Biochemist: An arginine on one of the target's helices offers a binder both a positive charge and a long stalk to lean against. What protein is it in, and what are we starting with?

Structural biologist: The target is a HIT domain-containing protein from a Verrucomicrobiota bacterium, and the design is a 69-residue minibinder. Every structure and binding effect we discuss is computed, with none measured.

Biochemist: Here is the target sequence: MLLAQIVNETTPEINVWANAHFRVEPCVSCPIAGYLIVSPRVPVSSLSQLPSDAQASLGPTLAAATRAIEVAVRPERVYCLLFAEETRSVHFHLFPRTDWLPSQYARSHPSDGQVSGPQLLDWARQTFRSPVSADYHQTTQFILREIGRNI

And here is the starting binder: SKKDILLIILIIAKIILAALQKEMQELEDEIEEAGGKESKKLKKRLKEVNKIYSAIYEIYAEVVRELKQ

Predicted complex (target, then binder):
């Protein structure tokens, strides 16, 4: 208990951007540059349980994070998904759908037709468990700095 | 305990990563301002620091995964 408290109070934040209500950080389990997780600072189990001031800042937070991804990675789209997993804590996935990803899928599945967004996301999360480019960390650090630049 | 050891490793890793991230940012700023020969030396140093950062980050990521179990 005491050690966990010390960690929380003294350890520097790395790879995190935050405002009053949300944290934005890279997806650790699927380190594709621009794949971000947006979480309420105070955990809630449902979107409707966000305090009204957090609800008011959600759209601007998602938009700023999306713009930072677009500047850095230039994806064709940024998928935005809300997951409620076993913890039931609300968090959003901002997934950078670049043309590179379906191209990699096609190499693995040469006879398949057009891959759907859900299939691509599931496949990517199972496939890319370590950084795929030498500049992953630099790009991720740039994205997090960029979020604050336009707020 | 195992959890205590993981928390200690987490503290050390986060401190090292924060310092390396600051160095990487400073190098990126210097590269933007420099030209020619100086830029090449700075880019080589940035690549070296990035390799160290990547190695420590993998330890950090594994510790985070272990603590969530």
């Amino acid at each position: 208990m005491l050690l966990a408290q010390i960690v929380n109070e003294t350890t520097p934040e790395i790879n995190v951007w935050a405002n009053a209500h949300f944290r934005v950080e890279p997806c650790v389990s699927c380190p594709i540059a621009g794949y971000l997780i947006v979480s309420p600072r105070v955990p809630v189990s449902s979107l409707s349980q966000l305090p009204s001031d957090a609800q008011a800042s959600l759209g601007p937070t998602l938009a700023a994070a999306t713009r930072a991804i677009e500047v850095a990675v230039r994806p064709e789209r940024v998928y935005c998904l809300l997951f409620a997993e076993e913890t039931r804590s609300v968090h959003f996935h901002l997934f950078p759908r670049t043309d590179w990803l379906p191209s990699q899928y096609a190499r693995s599945h040469p006879s398949d037709g057009q891959v759907s967004g859900p299939q691509l996301l599931d496949w990517a999360r199972q496939t890319f468990r370590s950084p795929v480019s030498a500049d992953y960390h630099q790009t991720t650090q740039f994205i997090l700095r960029e979020i604050g630049r336009n707020i | 305990s195992k959890k205590d050891i993981l928390l200690i490793i987490l503290i050390i890793a986060k401190i090292i990563l924060a310092a390396l991230q600051k160095e990487m940012q400073e190098l990126e700023d210097e590269i933007e301002e420099a030209g020619g020969k100086e830029s090449k030396k700075l880019k080589k140093r940035l690549k070296e620091v990035n390799k160290i950062y990547s190695a420590i980050y993998e330890i950090y990521a594994e510790v985070v995964r272990e603590l969530k179990q």

How do they meet?

Structural biologist: The binder's first helix runs from the target's L3 and V7, past a loop bearing T11, P12 and I14, to Q141 and that arginine, R145. Its second helix meets the target's I14, N15, A134, H137 and Q138. Each candidate is compared with the parent sequence, meaning the best design so far.

Biochemist: Is I11V+N50E expected to keep, gain or lose binding?

Structural biologist: It is likely to lose binding, so we drop it. On the binder's first helix, V11 still touches the target's V7. On the second, N50 donates a hydrogen bond to the backbone of the target's A134, which a charged glutamate cannot do, and E50 only grazes Q138. That is a plausible cause, though the mutations aren't separated.

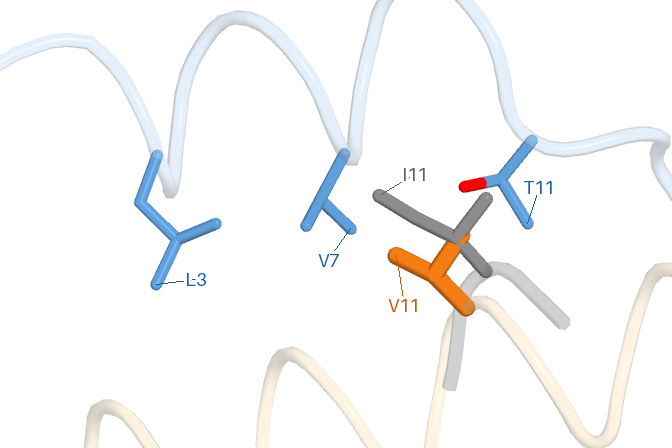
I11V near the target's L3, V7 and T11, with the old side chain gray, the new one orange and target residues blue. Each close-up shows one of several predicted models, with close polar atoms joined by dashes; a bond that most other predictions lack is treated as absent in the text.

Biochemist: Would Y60W outcompete the parent sequence?

Structural biologist: No, it is predicted to lose. Y60, on the second helix, rests against the target's I14. With tryptophan there, the binder can't be placed reliably. The larger ring may not fit, but that is a guess.

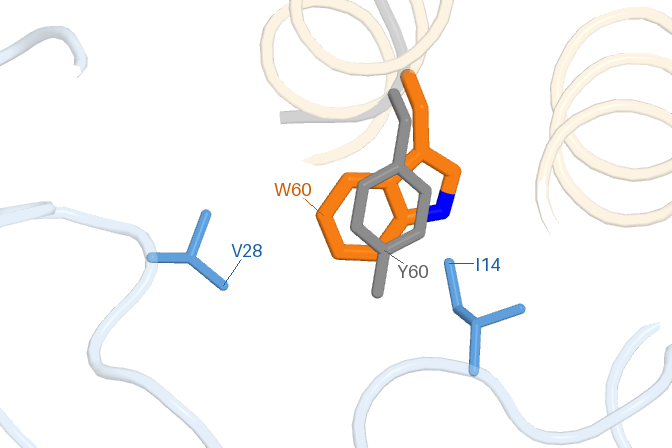
Y60W with the target's I14 and V28.

Biochemist: Where does E28Q+Y57T stand?

Structural biologist: Far behind the parent sequence in predicted binding. The binder's E28 forms a salt bridge with the target's R145, and its Y57 lies against H137. The mutations remove a charge from one helix and a ring from the other. No trustworthy pose emerges, and I can't divide the blame.

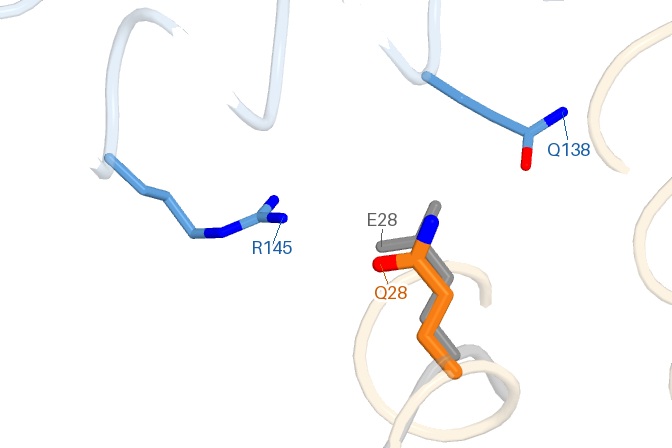
E28Q near the target's Q138 and R145, with the variant laid onto the earlier design's pose.

Biochemist: With I9K+I15Y, would the binder hold on more firmly?

Structural biologist: Yes, in the prediction, and this becomes the parent sequence. Both sit on the first helix, where position 9 has no lasting target contact before or after. I15 only brushes the target's P12, whereas Y15 covers T11 and P12 and hydrogen-bonds to the T10 backbone. Aromatic rings often sit well against proline, although this candidate alone can't assign the credit.

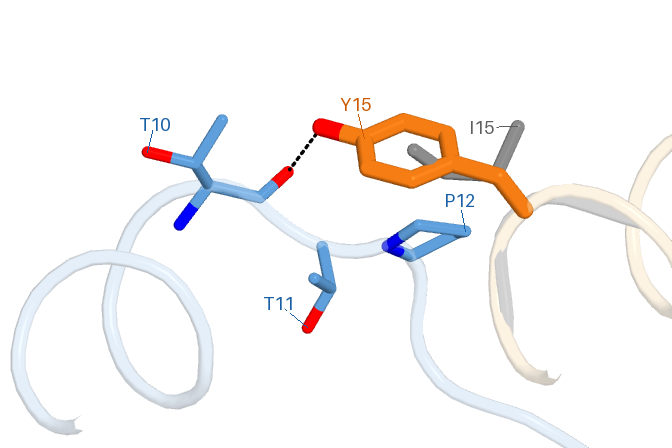
I15Y beside the target's T10, T11 and P12.

Biochemist: How would you describe the impact of E28D on binding?

Structural biologist: Negative, most likely. Aspartate keeps the charge but is a carbon shorter, and the salt bridge to the target's R145 dwindles to a marginal contact. The binder's Q25 loses its hydrogen bond to R145 too. Charge without reach appears insufficient.

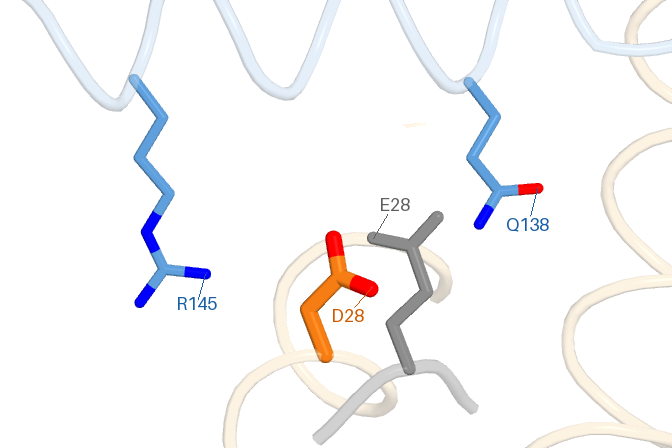
E28D with the target's Q138 and R145.

Biochemist: What's the news on E58D?

Structural biologist: Neutral, with predicted binding about the same, so we keep E58. It sits on the second helix, just skimming the target's S130 and P131. The shorter aspartate loses that contact, which presumably contributes little.

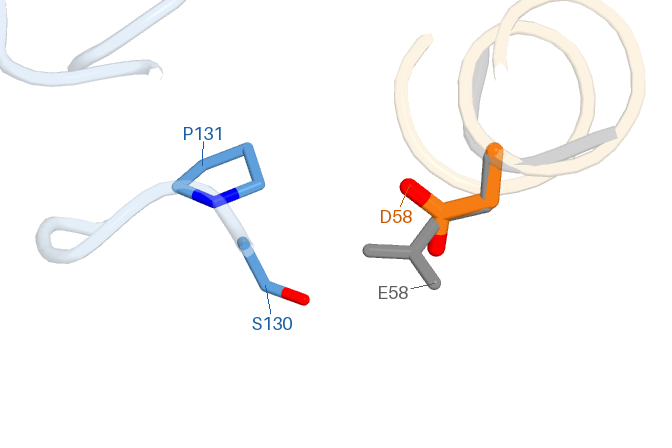
E58D near the target's S130 and P131.

Biochemist: Should Y15F keep, gain or lose binding?

Structural biologist: It is likely to keep it, and Y15 stays. Without the hydroxyl, the hydrogen bond to the target's T10 backbone disappears, but phenylalanine still lies across T10, T11 and P12. I infer that the ring matters more than the bond.

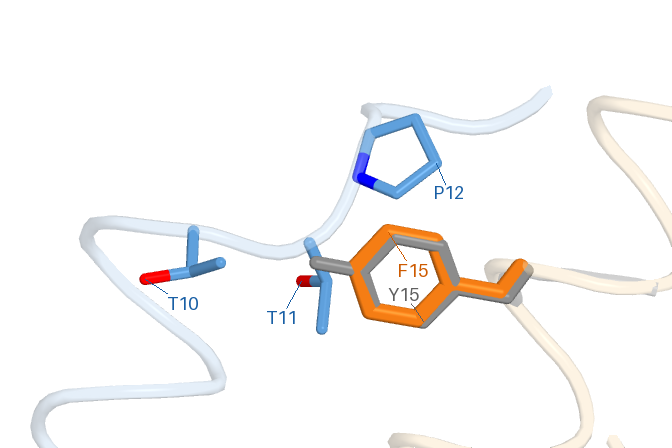
Y15F beside the target's T10, T11 and P12.

Biochemist: Would Q25W beat the parent sequence to the target?

Structural biologist: Yes, it is predicted to, and we carry it forward. Q25, on the first helix, touches and hydrogen-bonds to the target's R145. W25 also lies against that arginine, bonds to it through its own backbone, and adds a hydrogen bond to the backbone of the target's Q141. A broad indole is a good partner for arginine, which may explain a gain that comes despite the binder's E28 losing its salt bridge.

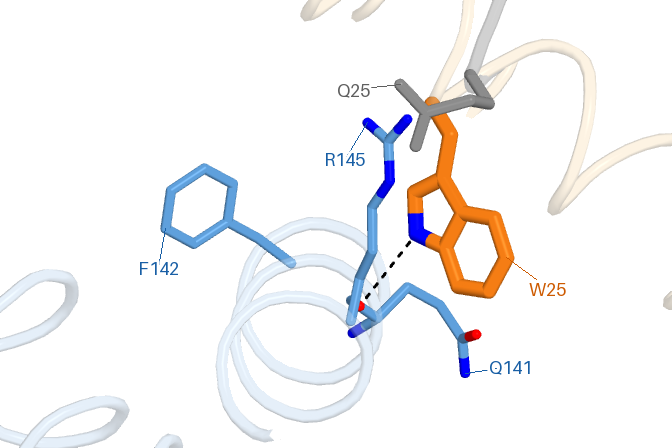
Q25W with the target's Q141, F142 and R145.

Biochemist: Where does Y15I stand against this parent sequence?

Structural biologist: Behind it, by prediction. Isoleucine gives up the target's T10 and T11 and scarcely reaches P12. Since the binder's K9 is still present, this isolates position 15: tyrosine or phenylalanine serves, while a shorter, branched side chain apparently can't cover the loop.

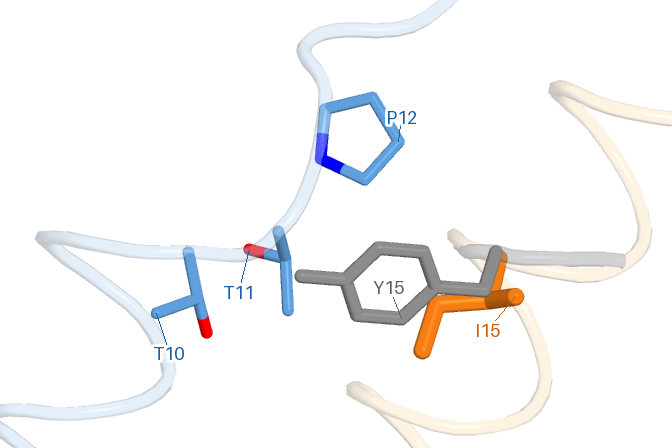
Y15I beside the target's T10, T11 and P12.

Biochemist: Would E28M give a firmer hold?

Structural biologist: Yes, the modelled hold is firmer, making this the new parent sequence. With its salt bridge already gone, E28 merely leans on the target's F142. Methionine nestles against Q141, F142 and R145, while the binder's W25 picks up L144. A long, flexible, nonpolar side chain seems to suit this patch better than an unpaired charge.

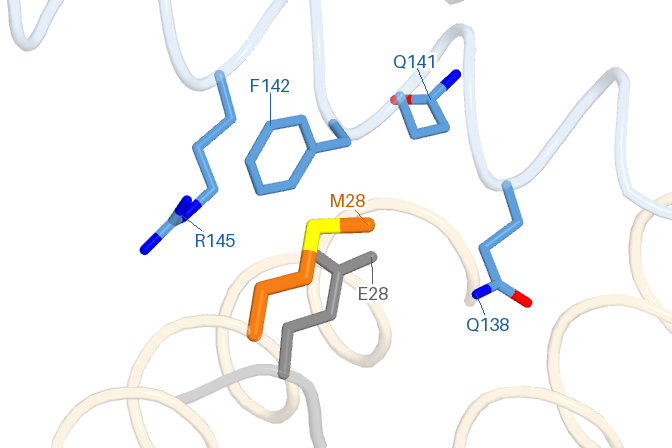
E28M among the target's Q138, Q141, F142 and R145.

Biochemist: What impact does N50H have on binding?

Structural biologist: Strongly negative, most likely. In the parent sequence, N50 hydrogen-bonds to the target's backbone at A134 and Q138. Histidine keeps the Q138 bond and touches D135 and H137, but loses A134, as glutamate does. The small amide probably has a geometry that neither replacement can match.

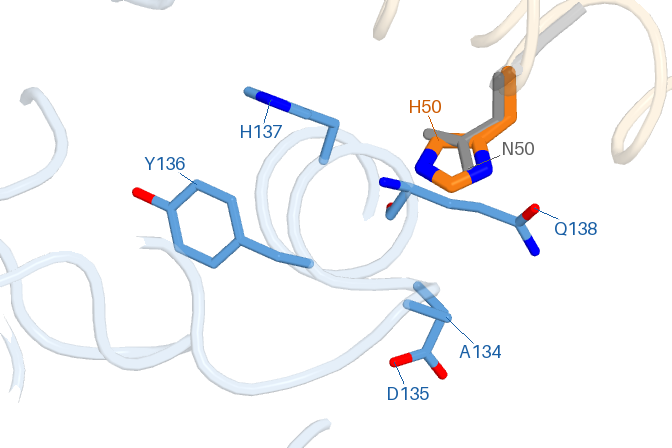
N50H with the target's A134, D135, Y136, H137 and Q138.

Biochemist: And the news on E32G+S54N?

Structural biologist: Bad, as predicted binding falls sharply. The binder's E32 now forms salt bridges with the target's R145 and R149, despite the like charge of E146 nearby. Glycine forfeits them and also tends to destabilize helices. On the second helix, S54 hardly meets the target, while N54 gains a hydrogen bond to the A134 backbone. I suspect the lost bridges, but either mutation could contribute.

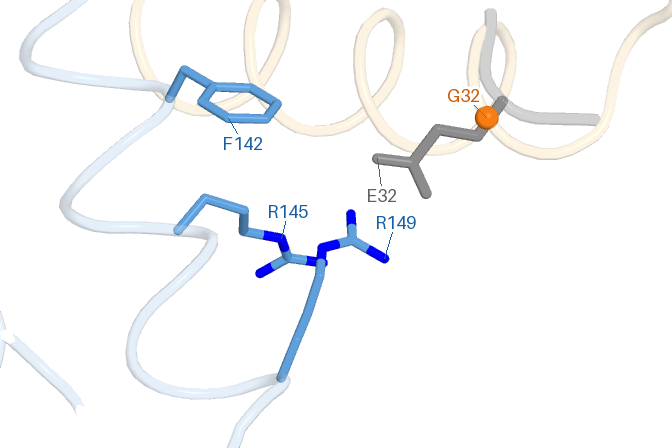
E32G near the target's F142, R145 and R149.

Biochemist: Is S54A expected to gain, lose or keep binding?

Structural biologist: It is expected to keep it, so the parent sequence stands. Serine makes only glancing contact with the target's A134 and H137, and alanine still grazes H137. The hydroxyl looks dispensable.

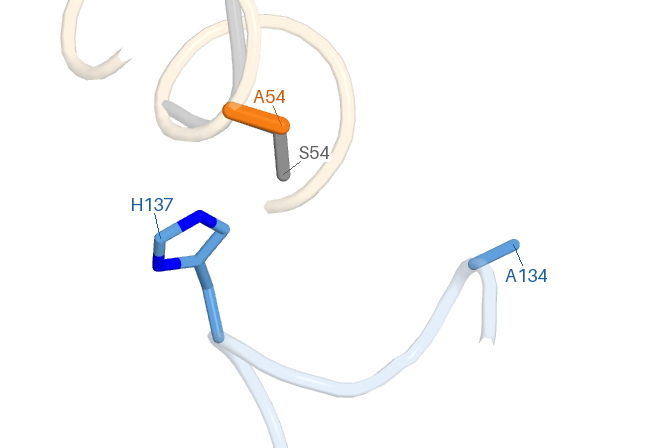
S54A near the target's A134 and H137.

Biochemist: Would L46W outcompete the parent sequence?

Structural biologist: No, it is predicted to lose by a wide margin. L46, on the second helix, sits against the target's Q138. Tryptophan reaches F142 as well, and other contacts appear along that helix, but the binder's N50 loses its bond to A134 and M28 loses Q141. The extra bulk may push its neighbours out of position.

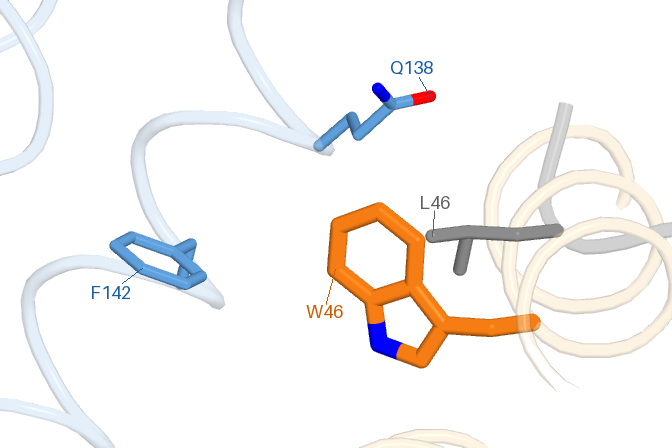
L46W with the target's Q138 and F142.

Biochemist: How does Y60K compare with the parent sequence?

Structural biologist: Level in predicted binding, and we retain Y60. Lysine also rests on the target's I14, presumably through its hydrocarbon stalk, though the binder's Y53 loses a hydrogen bond to N15. So this position seems not to need a ring, even if tryptophan suits it poorly.

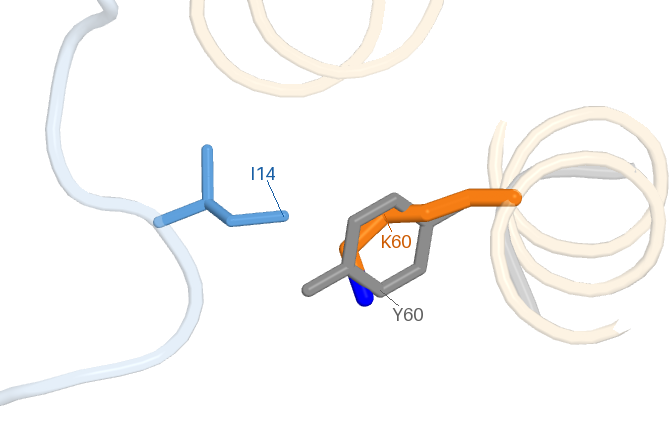
Y60K beside the target's I14.

Biochemist: With Q21R, is the grip firmer or looser?

Structural biologist: Much looser in the model. Q21, midway along the first helix, hydrogen-bonds to the backbone of the target's N15 and touches Q141, linking the two sides of the site. With arginine, the binder adopts a different pose, in which R21 meets the target's V28. The longer, charged side chain probably can't be accommodated in the original spot.

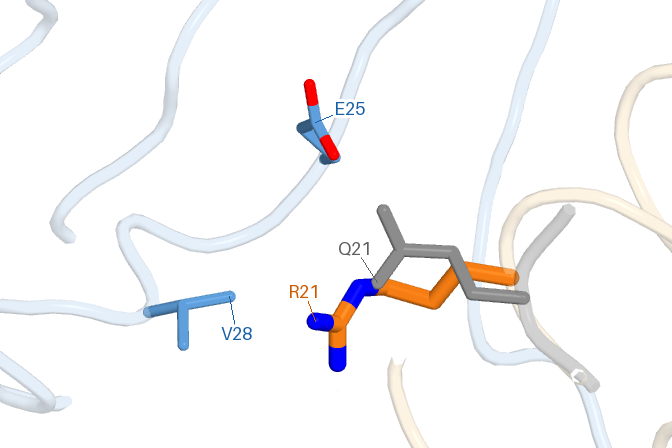
Q21R near the target's E25 and V28, with the old binder laid onto the new pose.

Biochemist: How would you describe the effect of W25D on binding?

Structural biologist: Probably negative. W25 hydrogen-bonds to the target's Q141 and spreads over L144 and R145. Aspartate might seem a natural partner for arginine, yet it makes only a faint contact with R145. Coverage appears to count for more than charge here.

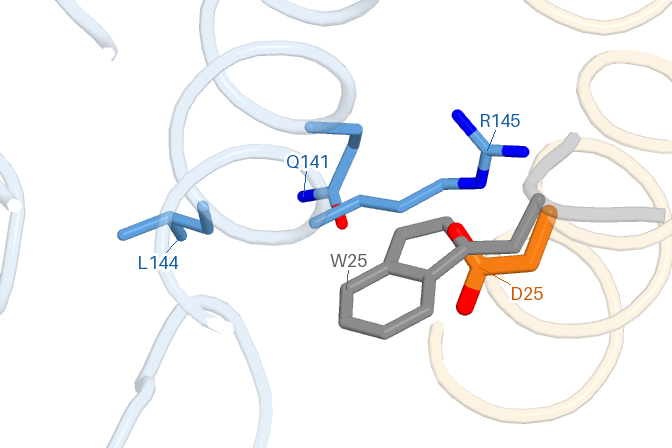
W25D with the target's Q141, L144 and R145.

Biochemist: Is E32T+L46Q good, bad or neutral news?

Structural biologist: Bad, with a large predicted loss of binding. Threonine loses the salt bridges to the target's R145 and R149, while glutamine, like leucine, still touches Q138. Both candidates that replace E32 fare much worse, which points to the glutamate, but each carries a second mutation.

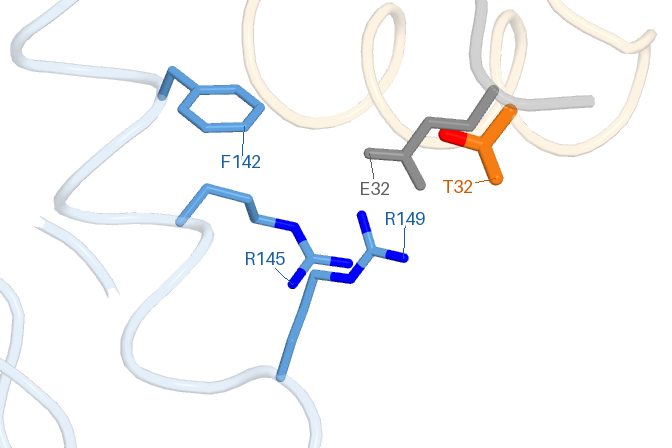
E32T near the target's F142, R145 and R149.

Biochemist: Which design comes out best overall?

Structural biologist: The one carrying I9K+I15Y+Q25W+E28M. Its predicted binding is far better than the starting design's, and its interface is modelled with confidence.

Its sequence is: SKKDILLIKLIIAKYILAALQKEMWELMDEIEEAGGKESKKLKKRLKEVNKIYSAIYEIYAEVVRELKQ

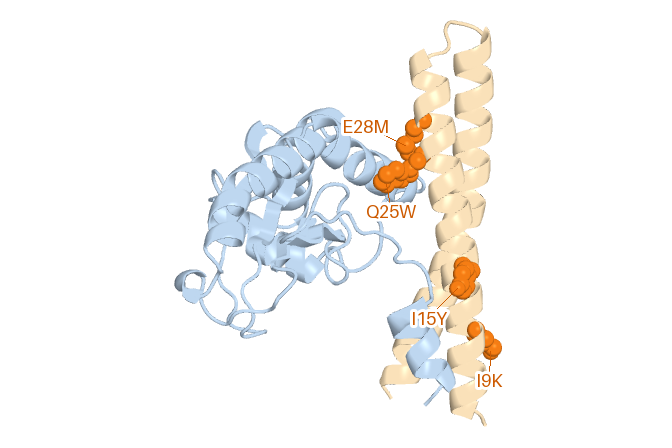
The whole final complex, with the target pale blue, the binder pale orange and side chains that differ from the start as orange spheres.

Biochemist: So what does this target want from a binder?

Structural biologist: The predictions favor an aromatic ring at binder position 15, over the target's T11 and P12. Around the target's Q141, F142 and R145, they favor tryptophan at 25 and, alongside it, methionine at 28. The binder's Q21 and N50 seem worth keeping for their hydrogen bonds to the target's backbone, as does a moderately sized L46 against Q138. Glutamate at 32, pairing with the target's R145 and R149, is also favored, though never tested alone. The binder's L7 and I11 supply nonpolar cover along the target's first helix, and its Y53 and Y57 lie against H137, but their individual worth is unresolved.

The predictions tolerate alanine at binder position 54, aspartate at 58 and lysine at 60. They argue against aspartate at 25 or 28, isoleucine at 15, arginine at 21, histidine at 50 and tryptophan at 46 or 60. Bigger side chains appear to help where they cover more of the target without displacing the hydrogen bonds that position the binder.